Biochemist: The target is a UPF0033 domain-containing protein from Methanomicrobiales: MTKLELNVCGRSCPIPVLETRKKIREMAIGDELLIIVEYPPSKDNIIRFILRERHELCQIQEIDGKYHILIRKNGEINEPKISGFD

The starting binder is this nanobody, numbered sequentially rather than by an antibody scheme: QVQLQESGGGLVQAGDSLRLSCTTSGSNFIYLDMGWFRQAPGEEREFGASIDFDGITNYADSVKGRFTISRDNAKNTVYLQMNSLKAEDTAVYYCAASTTGRALSEGDYKYWGQGTQVTVSS

Backbone model:
């Protein structure tokens, strides 16, 4: 497990999401990424991208006016065989 | 990290309606996938309904058309409106939450409430 950091403070849309996507492509399954972002719309876009890609949202903290978003790259989720999900 | 509290269960007659509520404590409700599961005595827990962080809903065939899941992000609350209740709907109903996006199975839900009893008499 490798822990990586990406600071996208000061970047305008769509750069924060694009940088996040690029960083995740470099990661192995199980690696963690800490994303630091200032702008609330960028925070929301990053988080929704992570969730739509089915990665794990581990933690969100606000520290000194910046959002710290911890995620884990996940290629493994539970099997989709529950009644009503198919 | 995420705490869930169900309410609204009770004893009703077949054909009645009942609304369950599940309130979350903690931050980040708007990013959670929420679900309702149920377990009748002697049976495995089964999926009832879900609503994801984008508001997309899914229902088990046995409740489709009768149950409606909804969320109120301002109140950190998810609801299950149950109409046209049948004796077969008698179960403990559990609220569940997932931090893995677009939950596809029961195992994706890592946070569970204690459950609320719904009993439907014929």
């Amino acid at each position: 497990m490798t822990k990586l950091e990406l600071n996208v403070c000061g970047r305008s849309c769509p750069i924060p999401v694009l940088e996040t996507r690029k960083k995740i492509r470099e990661m192995a399954i199980g690696d963690e990424l800490l994303i630091i972002v200032e702008y609330p719309p960028s925070k929301d876009n990053i988080i929704r991208f992570i969730l739509r890609e089915r990665h794990e949202l581990c933690q969100i903290q606000e520290i000194d006016g910046k959002y710290h978003i911890l995620i884990r790259k996940n290629g493994e989720i539970n099997e989709p065989k529950i009644s009503g999900f198919d | 990290q995420v705490q869930l509290q169900e309410s609204g269960g009770g004893l009703v007659q077949a054909g009645d309606s009942l609304r369950l509520s599940c309130t979350t404590s903690g931050s980040n409700f708007i990013y959670l996938d929420m679900g309702w599961f149920r377990q009748a005595p002697g049976e495995e827990r089964e999926f009832g309904a879900s609503i994801d962080f984008d508001g997309i809903t899914n229902y088990a065939d046995s409740v489709k058309g009768r149950f409606t899941i909804s969320r109120d992000n301002a109140k950190n609350t998810v609801y299950l409106q149950m109409n046209s209740l049948k004796a077969e709907d008698t179960a403990v109903y559990y609220c569940a939450a997932s931090t893995t996006g677009r939950a596809l199975s029961e195992g994706d839900y890592k946070y569970w409430g204690q459950g609320t009893q719904v009993t439907v008499s014929s």

Structural biologist: All the structures and binding effects we discuss are computed, not measured.

Biochemist: In CDR1, binder Tyr31 hydrogen-bonds to target Asp44 and nestles against target Ile47, Arg48, Leu51, Leu57 and Ile60. How does p.Tyr31Thr change binding?

Structural biologist: It sharply erodes predicted binding, and no reliable bound arrangement emerges. Threonine is probably too short to cover that largely hydrophobic patch or bring its hydroxyl to Asp44. The starting design stays our reference, the best so far.

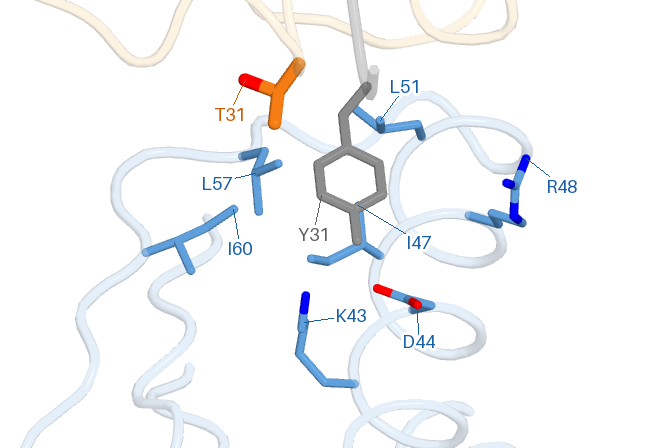
The p.Tyr31Thr edit, with the old side chain gray, the new one orange, and target residues, including Asp44, Ile47 and Leu51, blue. In every panel, a dashed line is a polar contact in that particular model; only those that persist from model to model count as bonds in the text.

Biochemist: Binder Thr99, in CDR3, shares a backbone-to-backbone hydrogen bond with target Leu57. Which binds more tightly, p.Thr99Lys or the reference?

Structural biologist: The reference, by prediction. The lysine only grazes target Leu51 and His55 through Cys58. Binder Leu104 gains a backbone hydrogen bond with target Ile82, but that apparently cannot make up for the lost pairing with Leu57.

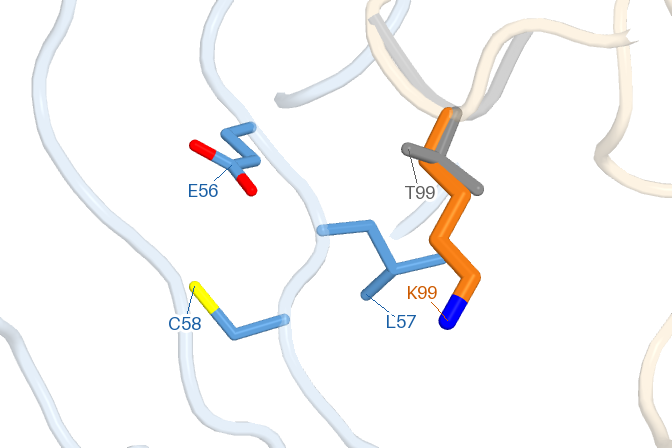
The p.Thr99Lys edit beside target Glu56, Leu57 and Cys58.

Biochemist: Next door, binder Thr100 just brushes target Arg54, His55, Glu56 and Asn74. Does p.Thr100Trp retain, exceed or fall short of the reference's binding?

Structural biologist: It is predicted to fall far short, with no convincing placement on the target. A light contact need not mean spare room, and the bulky indole may simply not fit.

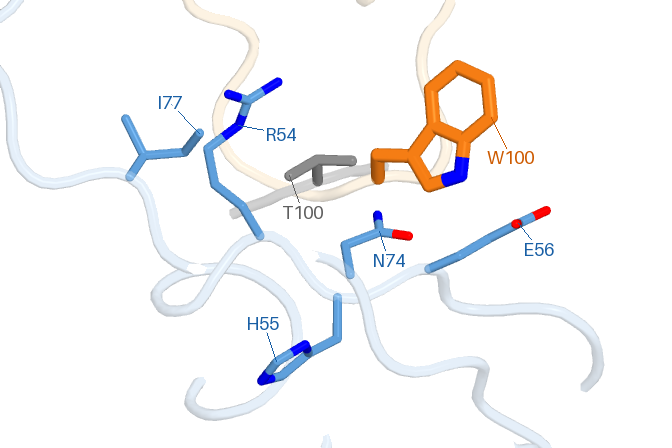
The p.Thr100Trp edit with target Arg54, His55, Glu56, Asn74 and Ile77.

Biochemist: Binder Gly101, also in CDR3, makes only glancing contact with target Leu51, Arg54 and His55. Were the binder to carry p.Gly101Tyr, how would it fare?

Structural biologist: Likely far worse than the reference, and the model cannot settle on a complex. The loop may need glycine's small size or its unusual backbone freedom to lie against the target.

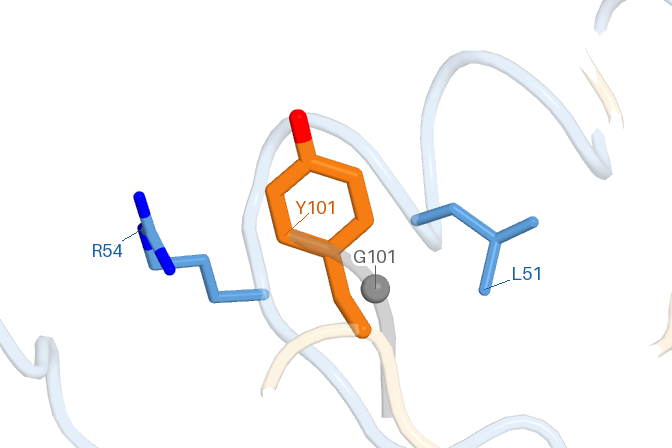
The p.Gly101Tyr edit near target Leu51 and Arg54.

Biochemist: In CDR2, binder Asp54 forms salt bridges with target Arg48 and Arg52. Would p.Asp54Ser bind more weakly or more strongly?

Structural biologist: Much more weakly, the prediction says, and without a dependable binding mode. Serine is polar but neutral, so the likely cost is the charge pairing with those arginines on the target's helix.

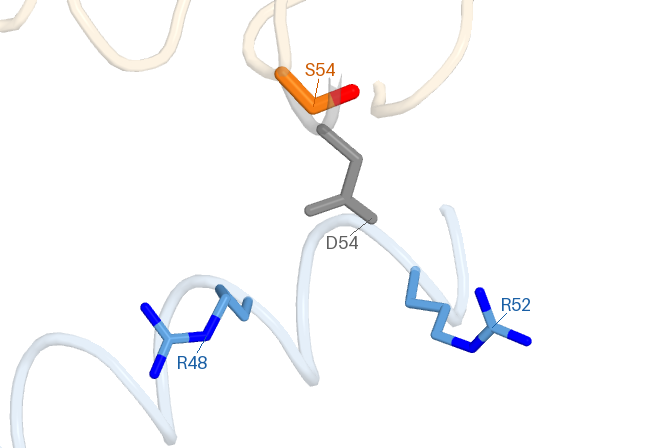
The p.Asp54Ser edit with target Arg48 and Arg52.

Biochemist: Binder Leu104, in CDR3, rests against target Arg54 and Pro80. What does p.Leu104Asp do to binding?

Structural biologist: It severely erodes computed binding, leaving the binder's placement uncertain. An acid near arginine sounds attractive, but proline's ring and arginine's hydrocarbon stem offer nonpolar surface, which probably suits leucine better.

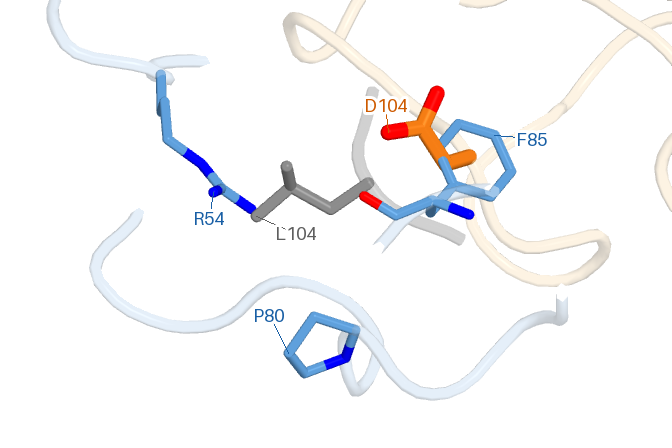
The p.Leu104Asp variant overlaid on the reference's pose, with target Arg54, Pro80 and Phe85.

Biochemist: Back in CDR1, binder Asn28 leans on target Ile60. Between p.Asn28Lys and the reference, which holds the target more tightly?

Structural biologist: The reference is expected to. The lysine hydrogen-bonds to the backbone of target Cys58, and binder Thr99 gains a hydrogen bond to target Glu56. The packing against Ile60 goes, however, and may be worth more than those polar contacts, which must compete with water.

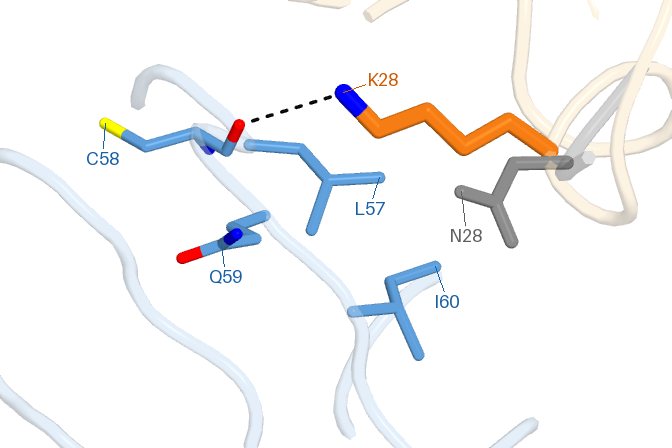
The p.Asn28Lys edit alongside target Leu57, Cys58, Gln59 and Ile60.

Biochemist: Return to binder Gly101, which skims target Leu51, Arg54 and His55. Does p.Gly101Lys match, beat or trail the reference?

Structural biologist: It trails far behind in predicted binding, and yields no trustworthy complex. Lysine is more flexible than tyrosine, yet probably also crowds the loop. Its positive charge near Arg54 could add to the trouble.

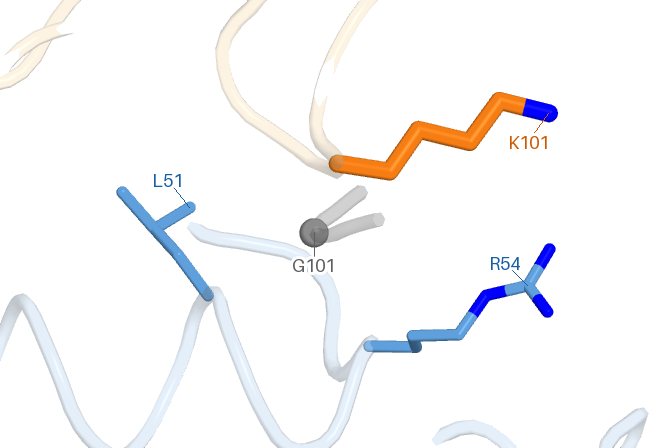
The p.Gly101Lys edit near target Leu51 and Arg54.

Biochemist: Suppose p.Tyr31Ile replaces the binder tyrosine that reaches target Asp44 and covers the patch around target Leu51. How would that fare?

Structural biologist: Likely far worse than the reference, with no well-defined docking in the model. Hydrophobic character alone seems insufficient, since isoleucine has neither the broad ring nor the hydroxyl.

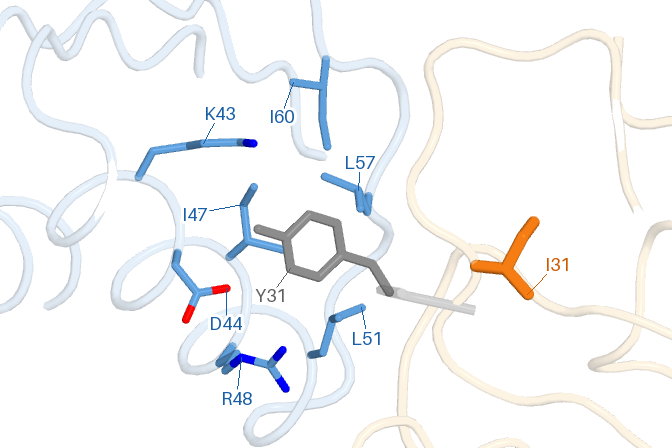
The p.Tyr31Ile variant overlaid on the reference's pose, with target residues including Asp44, Leu51 and Leu57.

Biochemist: And p.Tyr31Lys, putting a positive charge where the binder's tyrosine bonds to target Asp44: weaker or stronger?

Structural biologist: Far weaker, by prediction, and again the binder has no secure position. Lysine could in principle pair with Asp44, but its thin chain is presumably a poor substitute for the ring's packing.

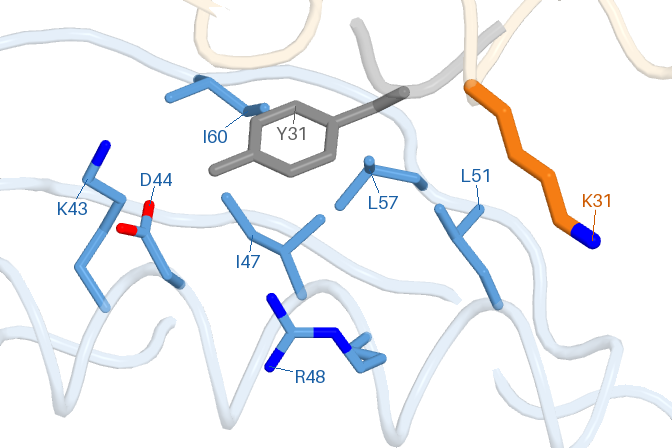
The p.Tyr31Lys edit among target residues including Lys43, Asp44 and Arg48.

Biochemist: How does p.Gly101Ile affect binding, given that the binder's glycine lies just within reach of target Leu51, Arg54 and His55?

Structural biologist: It greatly reduces modelled binding, and no credible complex forms. With aromatic, charged and aliphatic replacements all faring badly, I infer a need for glycine's size or backbone shape.

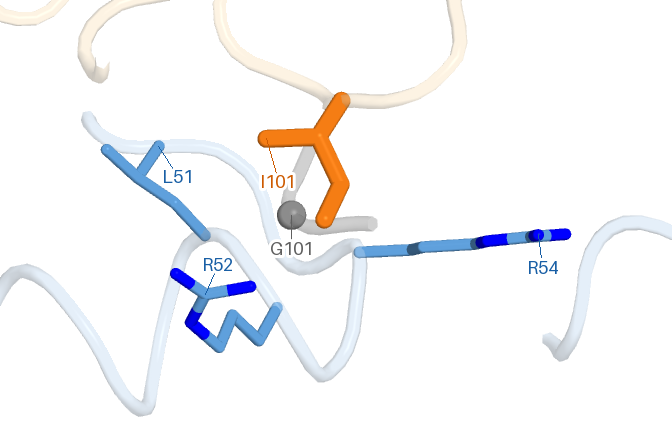
The p.Gly101Ile edit near target Leu51, Arg52 and Arg54.

Biochemist: Binder Ser105, in CDR3, has only a faint contact with target Phe85. Which binds more tightly, p.Ser105Tyr or the reference?

Structural biologist: The variant is predicted to, and it becomes the reference. Tyrosine lies against target Arg54, Ile77, Glu79, Pro80 and Lys81. Binder Leu104 gains a backbone hydrogen bond with target Ile82 and contact with target Phe85, which binder Tyr109 gives up. Binder Thr99 also hydrogen-bonds to target Glu56. The ring probably fills unused space and helps hold the target's C-terminal stretch against CDR3.

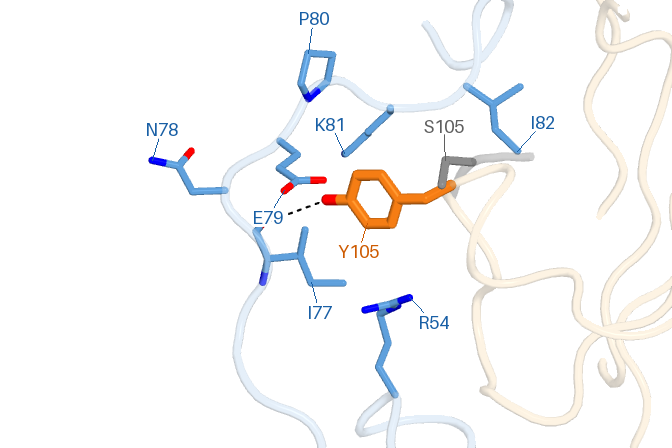
The p.Ser105Tyr edit with target Arg54 and the stretch from Ile77 to Ile82.

Biochemist: In this new reference, binder Arg102 in CDR3 meets target Arg54 through packing and a backbone hydrogen bond, and sits near the like charge of target Arg52. Does p.Arg102Asp retain, exceed or fall short of that binding?

Structural biologist: It falls far short in the prediction, with no reliable bound structure. Reversing the charge ought to relieve repulsion, so I suspect the long side chain's packing, or its support of the loop, matters more.

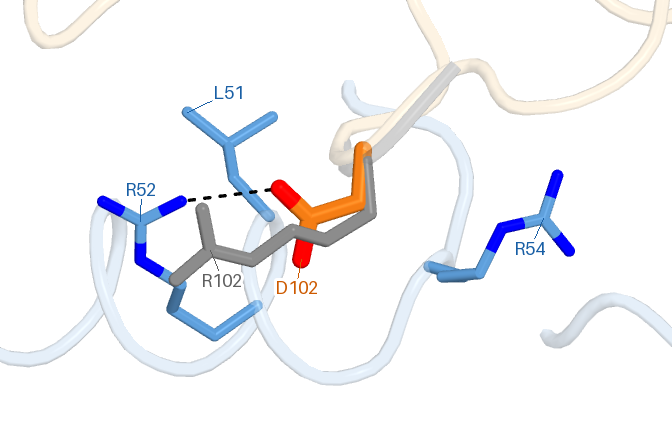
The p.Arg102Asp edit beside target Leu51, Arg52 and Arg54.

Biochemist: Were p.Asp54Trp to replace the binder aspartate bridging target Arg48 and Arg52, how would it fare?

Structural biologist: Likely far worse than the reference; the model finds no persuasive fit. Tryptophan can stack against arginine, but, like serine, it removes the negative charge that this site appears to need.

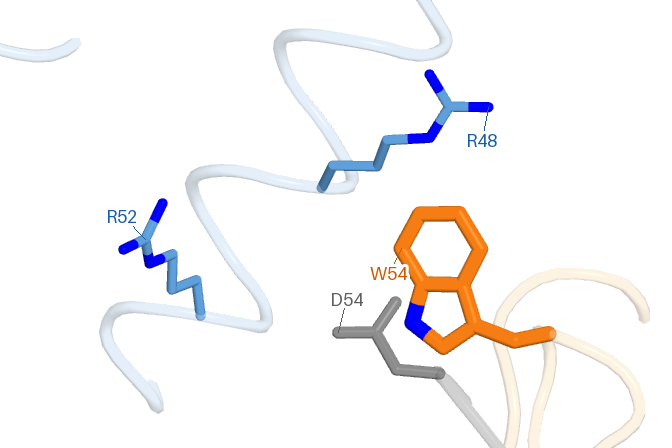
The p.Asp54Trp edit with target Arg48 and Arg52.

Biochemist: Binder Tyr105 now touches target Arg54, Ile77, Glu79, Pro80 and Lys81. Would p.Tyr105Asp make binding weaker or stronger?

Structural biologist: Weaker, as computed. Aspartate forms a salt bridge with Lys81, and binder Leu104 picks up target Pro80. But the ring's packing disappears, and binder Phe47, Asn58 and Leu104 all lose target Phe85. As the comparison with serine also suggests, broad surface coverage seems to count most here, so tyrosine stays.

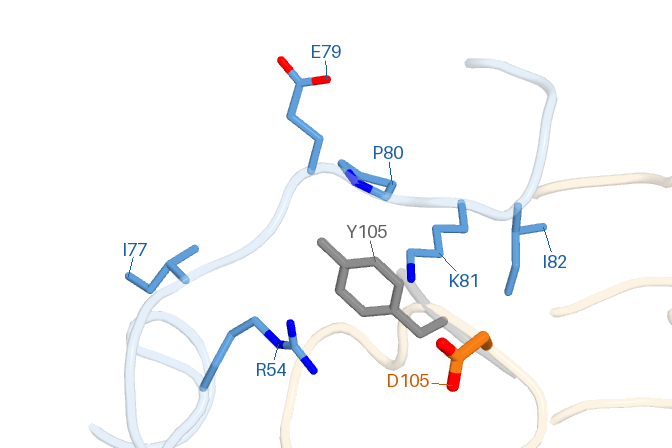
The p.Tyr105Asp edit among target residues including Ile77, Pro80 and Lys81.

Biochemist: With p.Tyr31His, another ring replaces the binder tyrosine that spans target Asp44 and the neighboring hydrophobic patch. How does binding change?

Structural biologist: Predicted binding drops steeply. Histidine still contacts target Ile47, Leu51 and Leu57, but loses Arg48, Ile60 and the hydrogen bond to Asp44. Binder Arg102 is no longer close to target Arg52's charge, which evidently does not compensate. The site seems to need tyrosine's full reach.

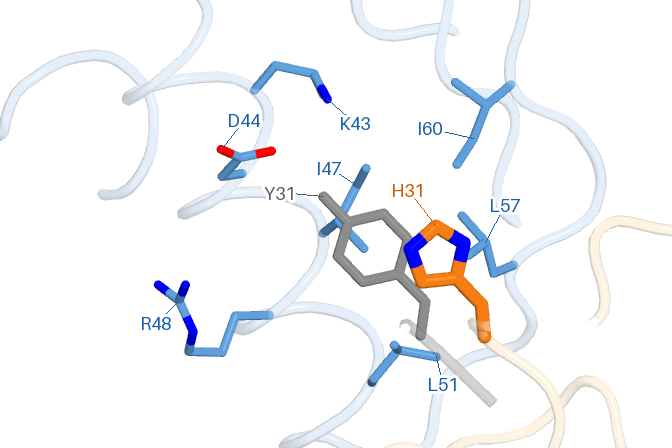
The p.Tyr31His edit among target residues including Asp44, Ile47, Leu51 and Leu57.

Biochemist: Binder Asp108, in CDR3, makes a salt bridge with target Arg54. Compare p.Asp108Glu with the reference: which is tighter?

Structural biologist: The variant, by prediction, so it becomes the reference, keeping binder Tyr105. Glutamate preserves the salt bridge and also rests against target Ile77, while Tyr105 loses its packing against Arg54. The extra methylene plausibly adds reach and nonpolar contact without sacrificing charge.

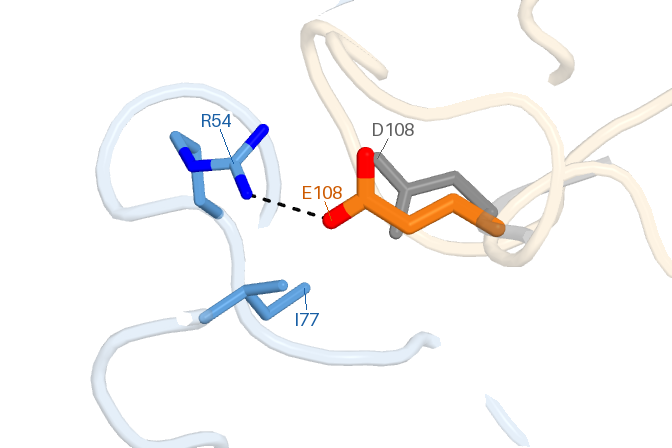
The p.Asp108Glu edit with target Arg54 and Ile77.

Biochemist: Binder Thr100 now sits against target Arg54 and hydrogen-bonds to target Asn74. Does p.Thr100Ile retain the reference's binding, exceed it or fall short?

Structural biologist: It is expected to roughly retain it, and the reference stays unchanged. Isoleucine contacts target Arg54 and Glu56, but the bond to Asn74 goes, as does binder Thr99's bond to Glu56. Added packing may offset those losses, and a compact branched residue apparently fits where tryptophan does not.

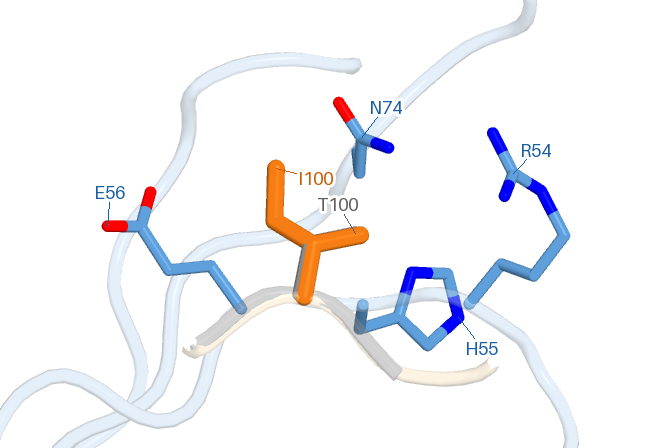
The p.Thr100Ile edit with target Arg54, His55, Glu56 and Asn74.

Biochemist: Which design comes out best overall?

Structural biologist: The one carrying p.Ser105Tyr + p.Asp108Glu. Its predicted binding is far better than the start's, though the interface is modelled with only moderate confidence. Its sequence is: QVQLQESGGGLVQAGDSLRLSCTTSGSNFIYLDMGWFRQAPGEEREFGASIDFDGITNYADSVKGRFTISRDNAKNTVYLQMNSLKAEDTAVYYCAASTTGRALYEGEYKYWGQGTQVTVSS

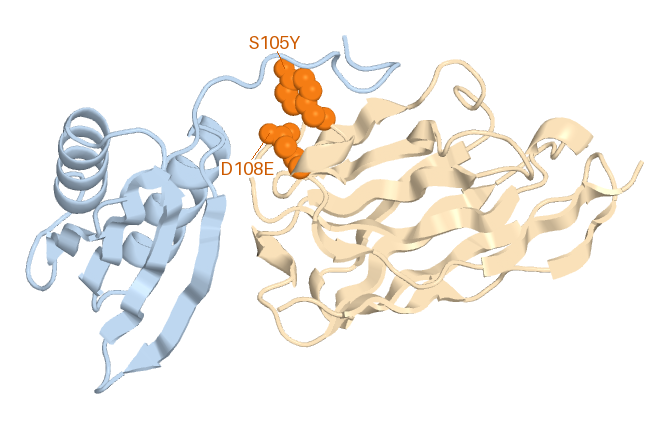
The whole final complex, with the target pale blue, the binder pale orange, and the side chains from p.Ser105Tyr + p.Asp108Glu as orange spheres.

Biochemist: So what does this target want from a binder?

Structural biologist: Along the target's helix, the predictions favor tyrosine at binder position 31, covering the hydrophobic patch while bonding to target Asp44, and aspartate at binder position 54, facing target Arg48 and Arg52. Binder Phe53 also lies on that helix, and framework Phe47 meets the target's tail, though no variant tests either.

In CDR3, they favor keeping Thr99 with its backbone pairing, a compact threonine or isoleucine at 100, glycine at 101, and the packing of Arg102 and Leu104. The computed gains come near target Ile77, from a broad aromatic side chain at binder position 105 and a longer acid at 108 that still pairs with target Arg54.

They argue against large side chains at binder positions 100 and 101, lysine at 28 or 99, replacing Tyr31, and removing the charge of Asp54. They also discourage trading a well-packed side chain for aspartate merely because a positive target residue is nearby: at binder positions 102, 104 and 105, that exchange lowers predicted binding.